Q: What surface of the target does this binder cover?

A: The target is a type VII secretion system EssD-like domain-containing protein from Pseudomonadota, possibly just one domain of it. The site is a face built almost entirely of beta strands. Every structure and binding outcome here comes from computation, and none has been measured.

Q: The target sequence is MGLSDSGLHAKYRHNENGSLKSATAKIRTEDLGKGTSTNSSSRIFARNLGCEGDDAGHAIGNRLGGSGGKSNVFPQAPSVNRGEFRDFEGDVAESVKRGSNVIVRVVPQYDEGSTRPHSILYQARVDGSTESRIFLNPCSCNC

The starting binder, a helical minibinder of 85 residues, is MSEKEREEVKIELNLKLDELEPVKDNKDRADEVIEDIFTIIFRKYFPHDREFVKKVLDLVFEILMDDEWDEELVEELVKLIKEYL

Computed backbone of the complex, before any changes:
Amino acid sequence: MGLSDSGLHAKYRHNENGSLKSATAKIRTEDLGKGTSTNSSSRIFARNLGCEGDDAGHAIGNRLGGSGGKSNVFPQAPSVNRGEFRDFEGDVAESVKRGSNVIVRVVPQYDEGSTRPHSILYQARVDGSTESRIFLNPCSCNC
Amino acid sequence: MSEKEREEVKIELNLKLDELEPVKDNKDRADEVIEDIFTIIFRKYFPHDREFVKKVLDLVFEILMDDEWDEELVEELVKLIKEYL
């Protein structure tokens, strides 16, 4: 697993159309709070793939050390980005703070041909125990 | 899942599984094939057999986190999938 722009041990894969296929990262205590914010380039990238009202959502969360660069963002509904997805990231962060071995995998889910994910599969392995969550990504525009 | 859908998935998965041997010496390409295999399985079986999907997911997770090709884990994954089909 290679280092990201933020120094996080992360691996990213993208589909041919440019959308994020998966993000996988080992989260260490030293990574907490060291992520980077999105920038105009990554926000434009996310909006071109999704709805006008979407956030450029971190796949690997900012508070988990995730980069705000294009490799780690996807078009995300603001209600999800600022709600239950964020809450789950907080639970993961708490596990890291306790010294657990944490690996996360974030896999946006797409209809064929689409560049905007309809849902996000989020997996966290905490000391050998895996939890999986699916977060819907509702779109307010004609996607 | 219909019998037609099951047969189509078997064909798709077997083709993707066959892609592993040619790429095993290139970890990045091998990981892409592994992720493709998982995507097929998740898409087709998550609504129908979450325990199977979970078992596959656990092995995929281990394989992807390894910096090197772990032939034993990959063989275990292939065996799990083929026995299920």

Each variant is compared with the best design so far, the parent. Could E8R boost predicted binding?

A: No, binding likely stays level. The starting binder has no reliable placement on the target, and in the variant R8, on the first helix, finds no lasting partner. The parent is unchanged.

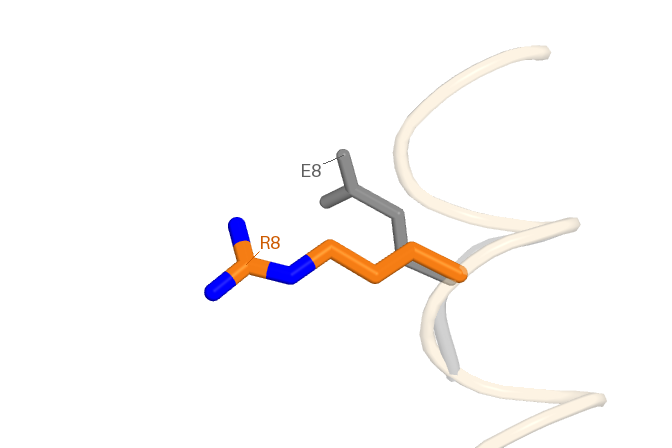
E8R, with the old binder laid onto the new pose, the old side chain gray and the new one orange; target residues, blue in these close-ups, are too distant to appear. Throughout, dashed lines are the polar contacts of just the one model drawn; some don't hold up in repeat predictions, and the text doesn't count them.

Q: How does predicted binding shift, if at all, with E32R+D58K?

A: It shifts downward, so the pair is dropped. Acids on the second and third helices become bases, which may suit a target face rich in arginine and lysine poorly. Neither pose is dependable enough to confirm that.

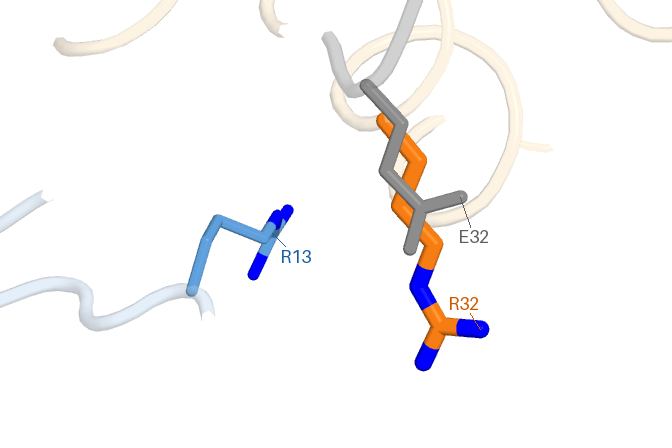
E32R beside target R13.

Q: Is E35Y+L57N predicted to be the better binder?

A: No, predicted worse. The second helix trades an acid for an aromatic ring, and the third trades a hydrophobic side chain for an amide. With the placement still uncertain, contacts cannot explain the loss.

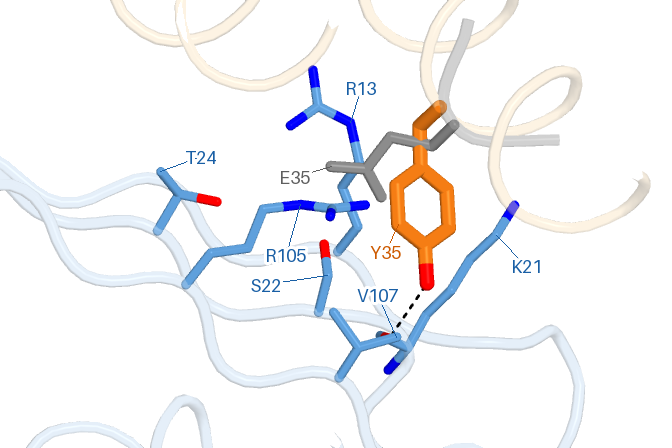
E35Y among target R13, K21, S22 and R105.

Q: Could E62S+D67E strengthen binding in the model?

A: No, it likely stays level, and the parent stands. One substitution removes a charge from the third helix and the other lengthens an acid in a loop. The binder remains unsettled.

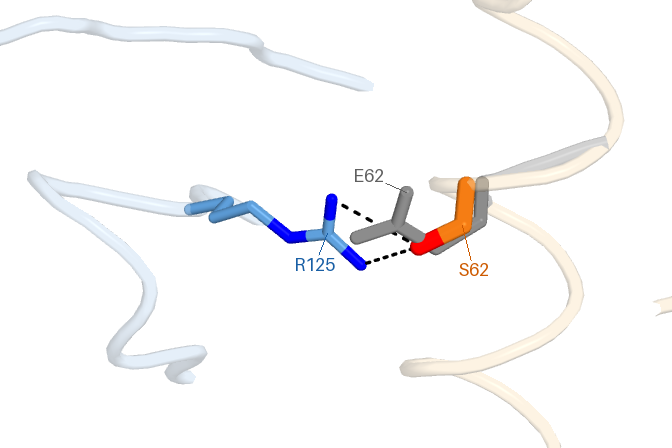
E62S beside target R125.

Q: Which way does predicted binding move with F42L+F61Y+M65L?

A: Downward. The second helix loses an aromatic ring, while the third gains a hydroxyl and swaps methionine for leucine. No trustworthy pose emerges to show which is responsible.

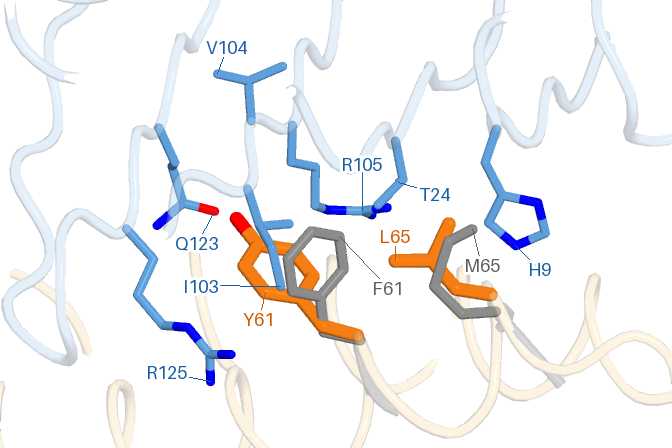
F61Y+M65L near target I103, R105, Q123 and R125, with the old binder laid onto the new pose.

Q: Is D58W+F61W+L64D expected to outdo the parent?

A: No, it is expected to do worse. The third helix takes on two bulky rings and a charge where leucine was. That could disturb the fit or the helix packing, but the pose is too uncertain to tell.

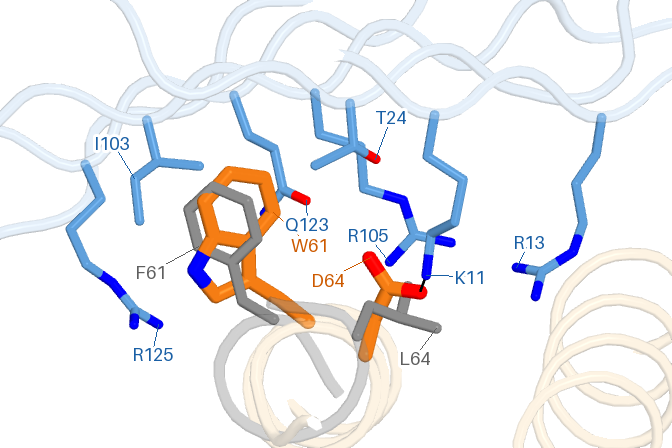
F61W+L64D near target I103, R105, Q123 and R125.

Q: Could E35Q alone raise predicted binding?

A: No, it likely reduces binding. Glutamine keeps glutamate's size but drops its charge. Even without a settled pose, this suggests that a negative charge is useful at binder position 35.

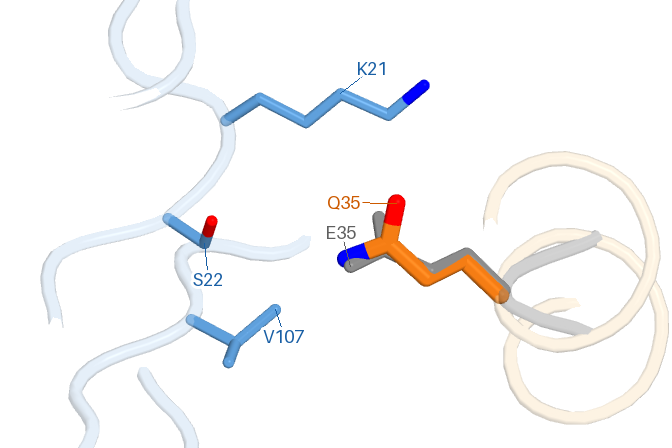
E35Q near target K21, S22 and V107, with the old binder laid onto the new pose.

Q: How does E35K+E62M+L64G shift computed binding?

A: It shifts downward, and the starting design remains the parent. Reversing the charge at 35 fits the earlier losses there. However, another acid also goes and glycine may loosen the third helix, and no firm pose separates these effects.

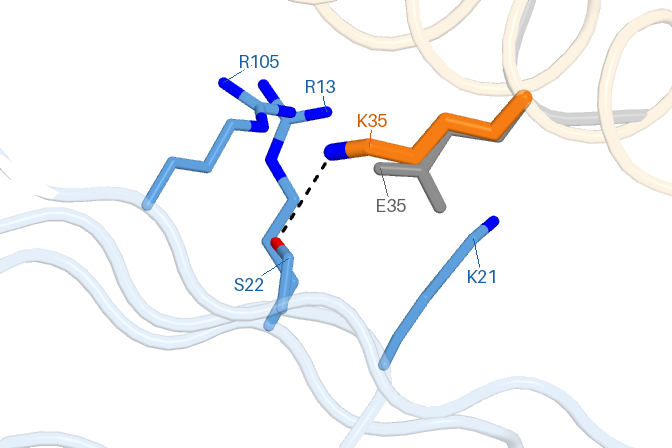
E35K among target R13, K21, S22 and R105.

Q: Is D28L+F61I predicted to bind better?

A: No, predicted comparable, so it is not kept. The second helix gains a hydrophobic side chain and the third loses a ring. Placement stays doubtful, so this says little about either position.

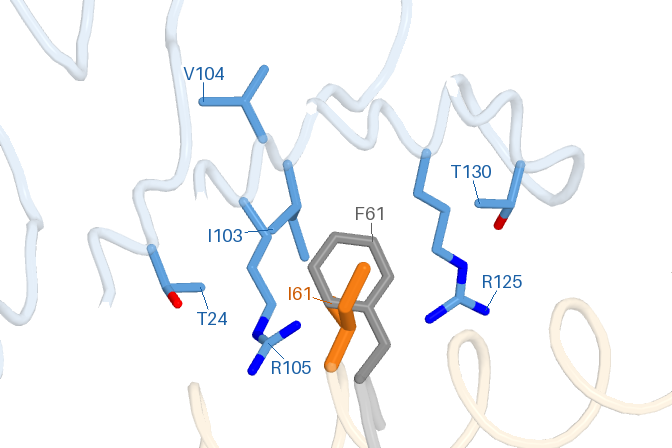
F61I near target I103, V104, R105 and R125.

Q: Could M65T boost predicted binding?

A: Yes, it likely boosts binding greatly, and it becomes the parent. The binder now has a defined pose, with T65 on the third helix resting against target I103 and hydrogen bonding to target R125. Threonine offers both a methyl group and a hydroxyl, which plausibly suits a spot where hydrophobic and charged residues meet better than the long methionine does.

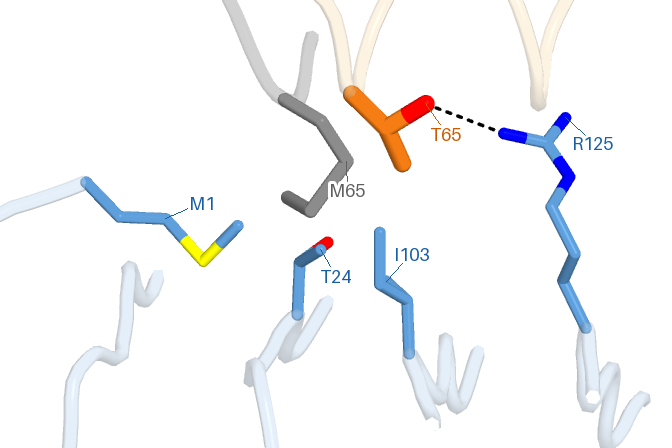
M65T with target M1, T24, I103 and R125.

Q: What happens to predicted binding with D58S+V60I?

A: It falls, so the parent stays. On the third helix, D58 grazes target Q123, T130 and S132, and V60 grazes R105; neither replacement keeps a stable contact. Binder L57 also loses its backbone hydrogen bond to Q123, and F61 leaves A124. Gains elsewhere, including a salt bridge from binder E62 to R125, apparently do not compensate.

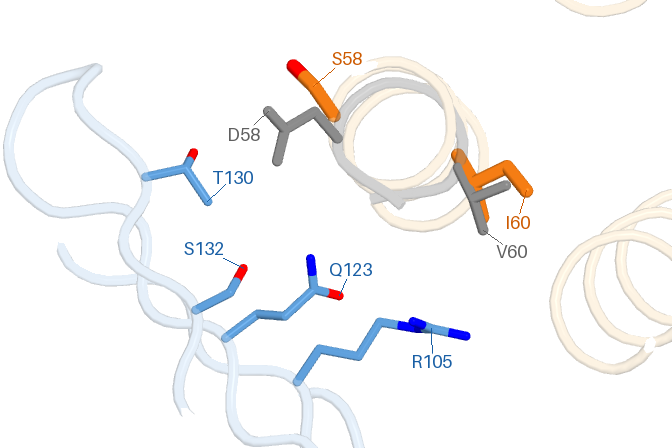
D58S+V60I with target R105, Q123, T130 and S132.

Q: Is E32D+E62Q+T65V the better binder in the predictions?

A: No, predicted worse. D32 keeps the salt bridge to target R13, and Q62 only brushes R125, as E62 does. Valine matches threonine's shape and still meets I103, but cannot hydrogen bond to R125. That missing hydroxyl is a plausible cause, though the substitutions come together and binder L57's backbone bond to Q123 also disappears.

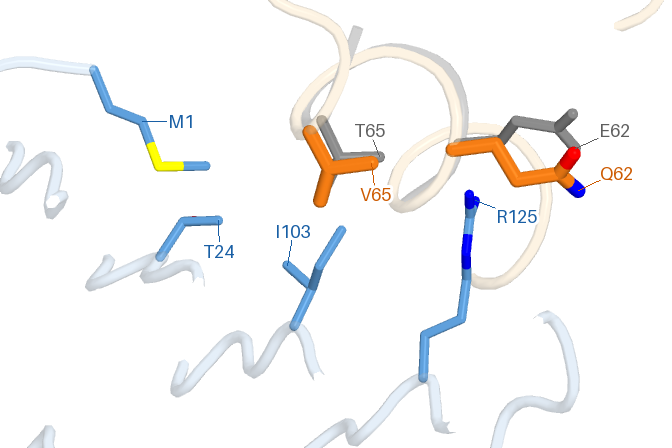
T65V+E62Q with target M1, T24, I103 and R125.

Q: Could L57T+V60D improve modelled binding?

A: No, it likely reduces binding. D60 turns a faint touch on target R105 into a salt bridge. But T57 keeps only the backbone bond to Q123, without leucine's packing, and binder L64 comes away from R105. The contacts around target R13 rearrange too, so the cause is unclear. A new salt bridge does not guarantee a gain.

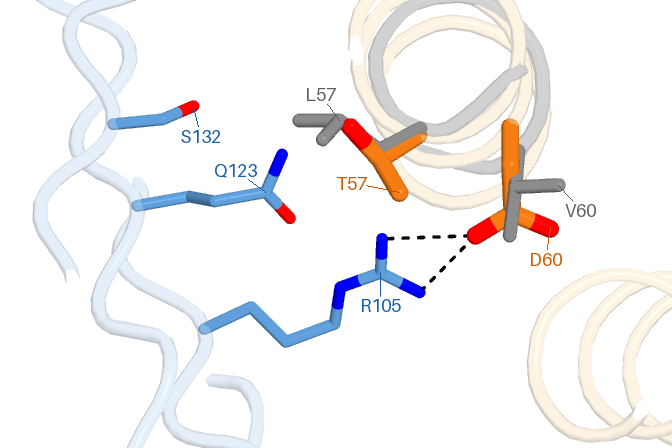
L57T+V60D with target R105, Q123 and S132.

Q: How does predicted binding shift with T39I+D49S+K55E?

A: It shifts upward, and all three carry forward. On the second helix, T39 hardly reaches target K21, whereas I39 lies against it, probably using the hydrocarbon part of the lysine. Loop position 49 and third-helix position 55 hold no target contact before or after. Binder E62 gains a salt bridge to R125, while contacts with target E112, Q123 and A124 are lost. I39 is the most visible explanation, but it is not tested alone.

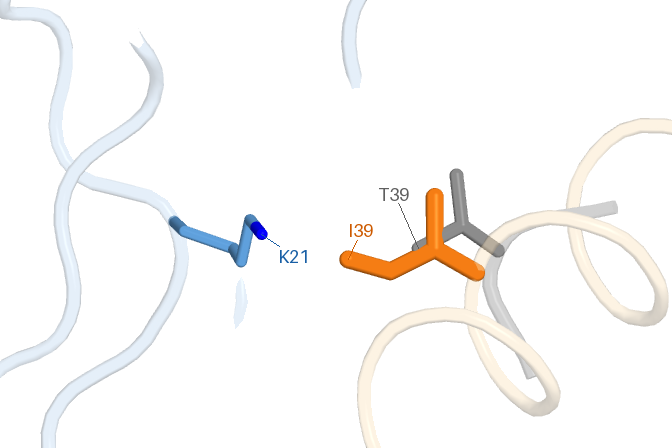
T39I beside target K21.

Q: Is E35D+L57G+L64I predicted to be the better binder?

A: Yes, predicted better, making it the new parent. D35 keeps glutamate's salt bridges to target R13 and R105 and its hydrogen bond to S22, and now leans on R13 instead of K21. G57 gives up leucine's packing against L121 and Q123 but makes a backbone hydrogen bond to Q123. I64 sits against R105, which L64 only skims.

The salt bridges also reshuffle: binder E32 and D36 pick up target K11 and R13 respectively, while binder D28, D31 and E62 lose their pairings. A shorter acid and a glycine may let the helices sit closer, though no single substitution can be credited.

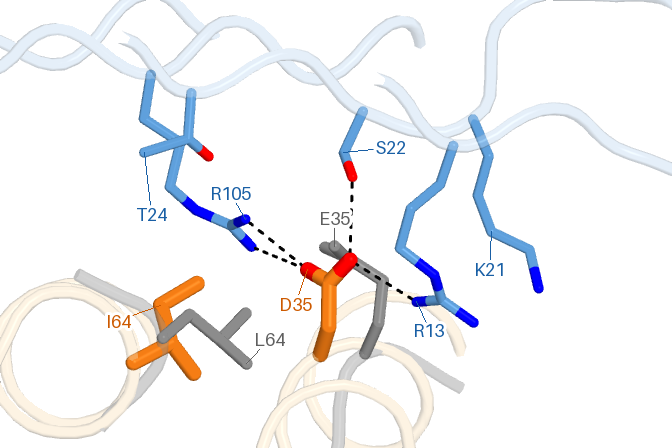
E35D+L64I with target R13, K21, S22 and R105.

Q: Could E32R+F46L boost predicted binding?

A: No, it likely reduces binding sharply, and is discarded. R32 retains the packing and backbone hydrogen bond with target R13, but loses the salt bridge to K11, even though binder D28 takes that partner over. In the loop, L46 still meets target I134, as F46 does. A positive charge beside K11 and R13 is the likelier culprit, consistent with the earlier E32R variant, but the smaller side chain at 46 may contribute.

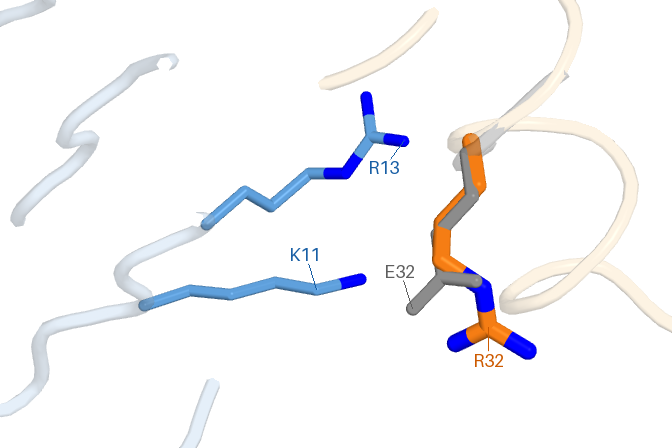
E32R with target K11 and R13.

Q: Which way does K44Y+R50V move computed binding?

A: Upward, and both are kept. The direct contacts explain little: Y44, on the second helix, loses lysine's glancing contact with target E112, and V50, on the third, just reaches I134, where R50 has no steady partner. The benefit may be indirect, since binder F46 now also meets S119 and L136, and K54 settles against I134, although D35 loses its packing with R13. Removing two positive charges might also help against this basic face.

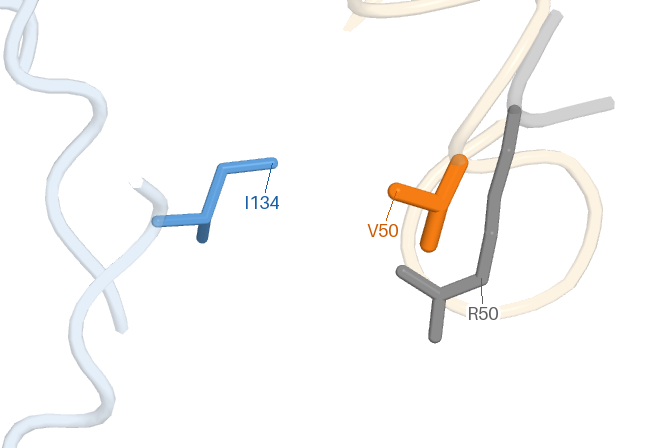
R50V beside target I134.

Q: Is F38Y predicted to be the better binder?

A: No, predicted far worse. On the second helix, F38 nestles against target V107 and L121, whereas Y38 keeps only L121. Binder F42 also loses V107 and its backbone hydrogen bond to Q109, and F46 loses S119. The only change is a hydroxyl, so this hydrophobic patch seems to lack room or a partner for it, and the neighbouring rings appear to be displaced.

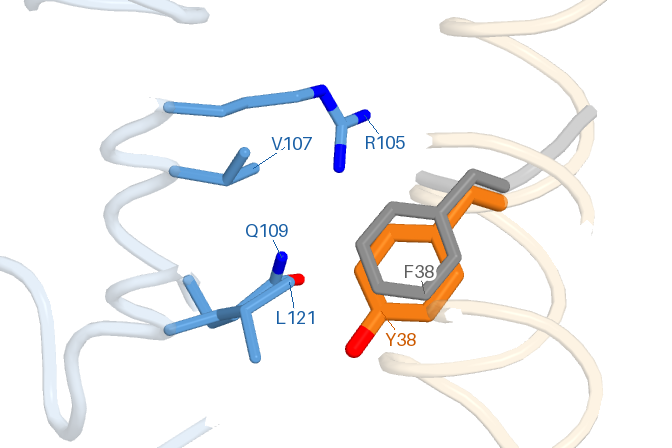
F38Y with target R105, V107, Q109 and L121.

Q: Which design comes out best overall?

A: The one carrying E35D+T39I+K44Y+D49S+R50V+K55E+L57G+L64I+M65T. It is predicted to bind far better than the start, with a confidently modelled interface. Its sequence is MSEKEREEVKIELNLKLDELEPVKDNKDRADEVIDDIFIIIFRYYFPHSVEFVKEVGDLVFEIITDDEWDEELVEELVKLIKEYL

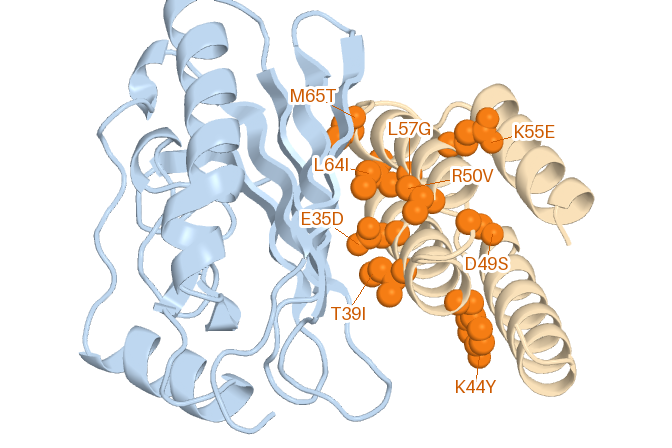
The whole final complex, with the target pale blue, the binder pale orange and side chains that differ from the start as orange spheres.

Q: What does this target want from a binder?

A: The predictions favor acids on the second helix facing the target's basic cluster: E32 for K11, D35 for R13 and R105, and D36 for R13 and K21. Beside them they favor nonpolar side chains, with I39 against K21 and F38 against V107 and L121. F42 spans V107, Q109, L121 and I134, and F46 covers H118, S119, I134 and L136.

On the third helix, K54 meets target I134, G57 bonds to Q123 through the backbone, and D58 hydrogen bonds to Q123 and S132. F61 lies across the strands carrying I103 to R105 and Q123 to R125, and I64 rests on R105. Position 65 appears to want a small side chain that can both touch I103 and hydrogen bond to R125, and threonine there is the only gain traced to a single substitution.

The predictions most clearly disfavor a hydroxyl on the ring at 38 and loss of the negative charge at 35. With less certainty, because those substitutions come in groups, they also argue against arginine at 32, replacing D58, enlarging F61, putting aspartate or glycine at 64, and removing the hydroxyl at 65.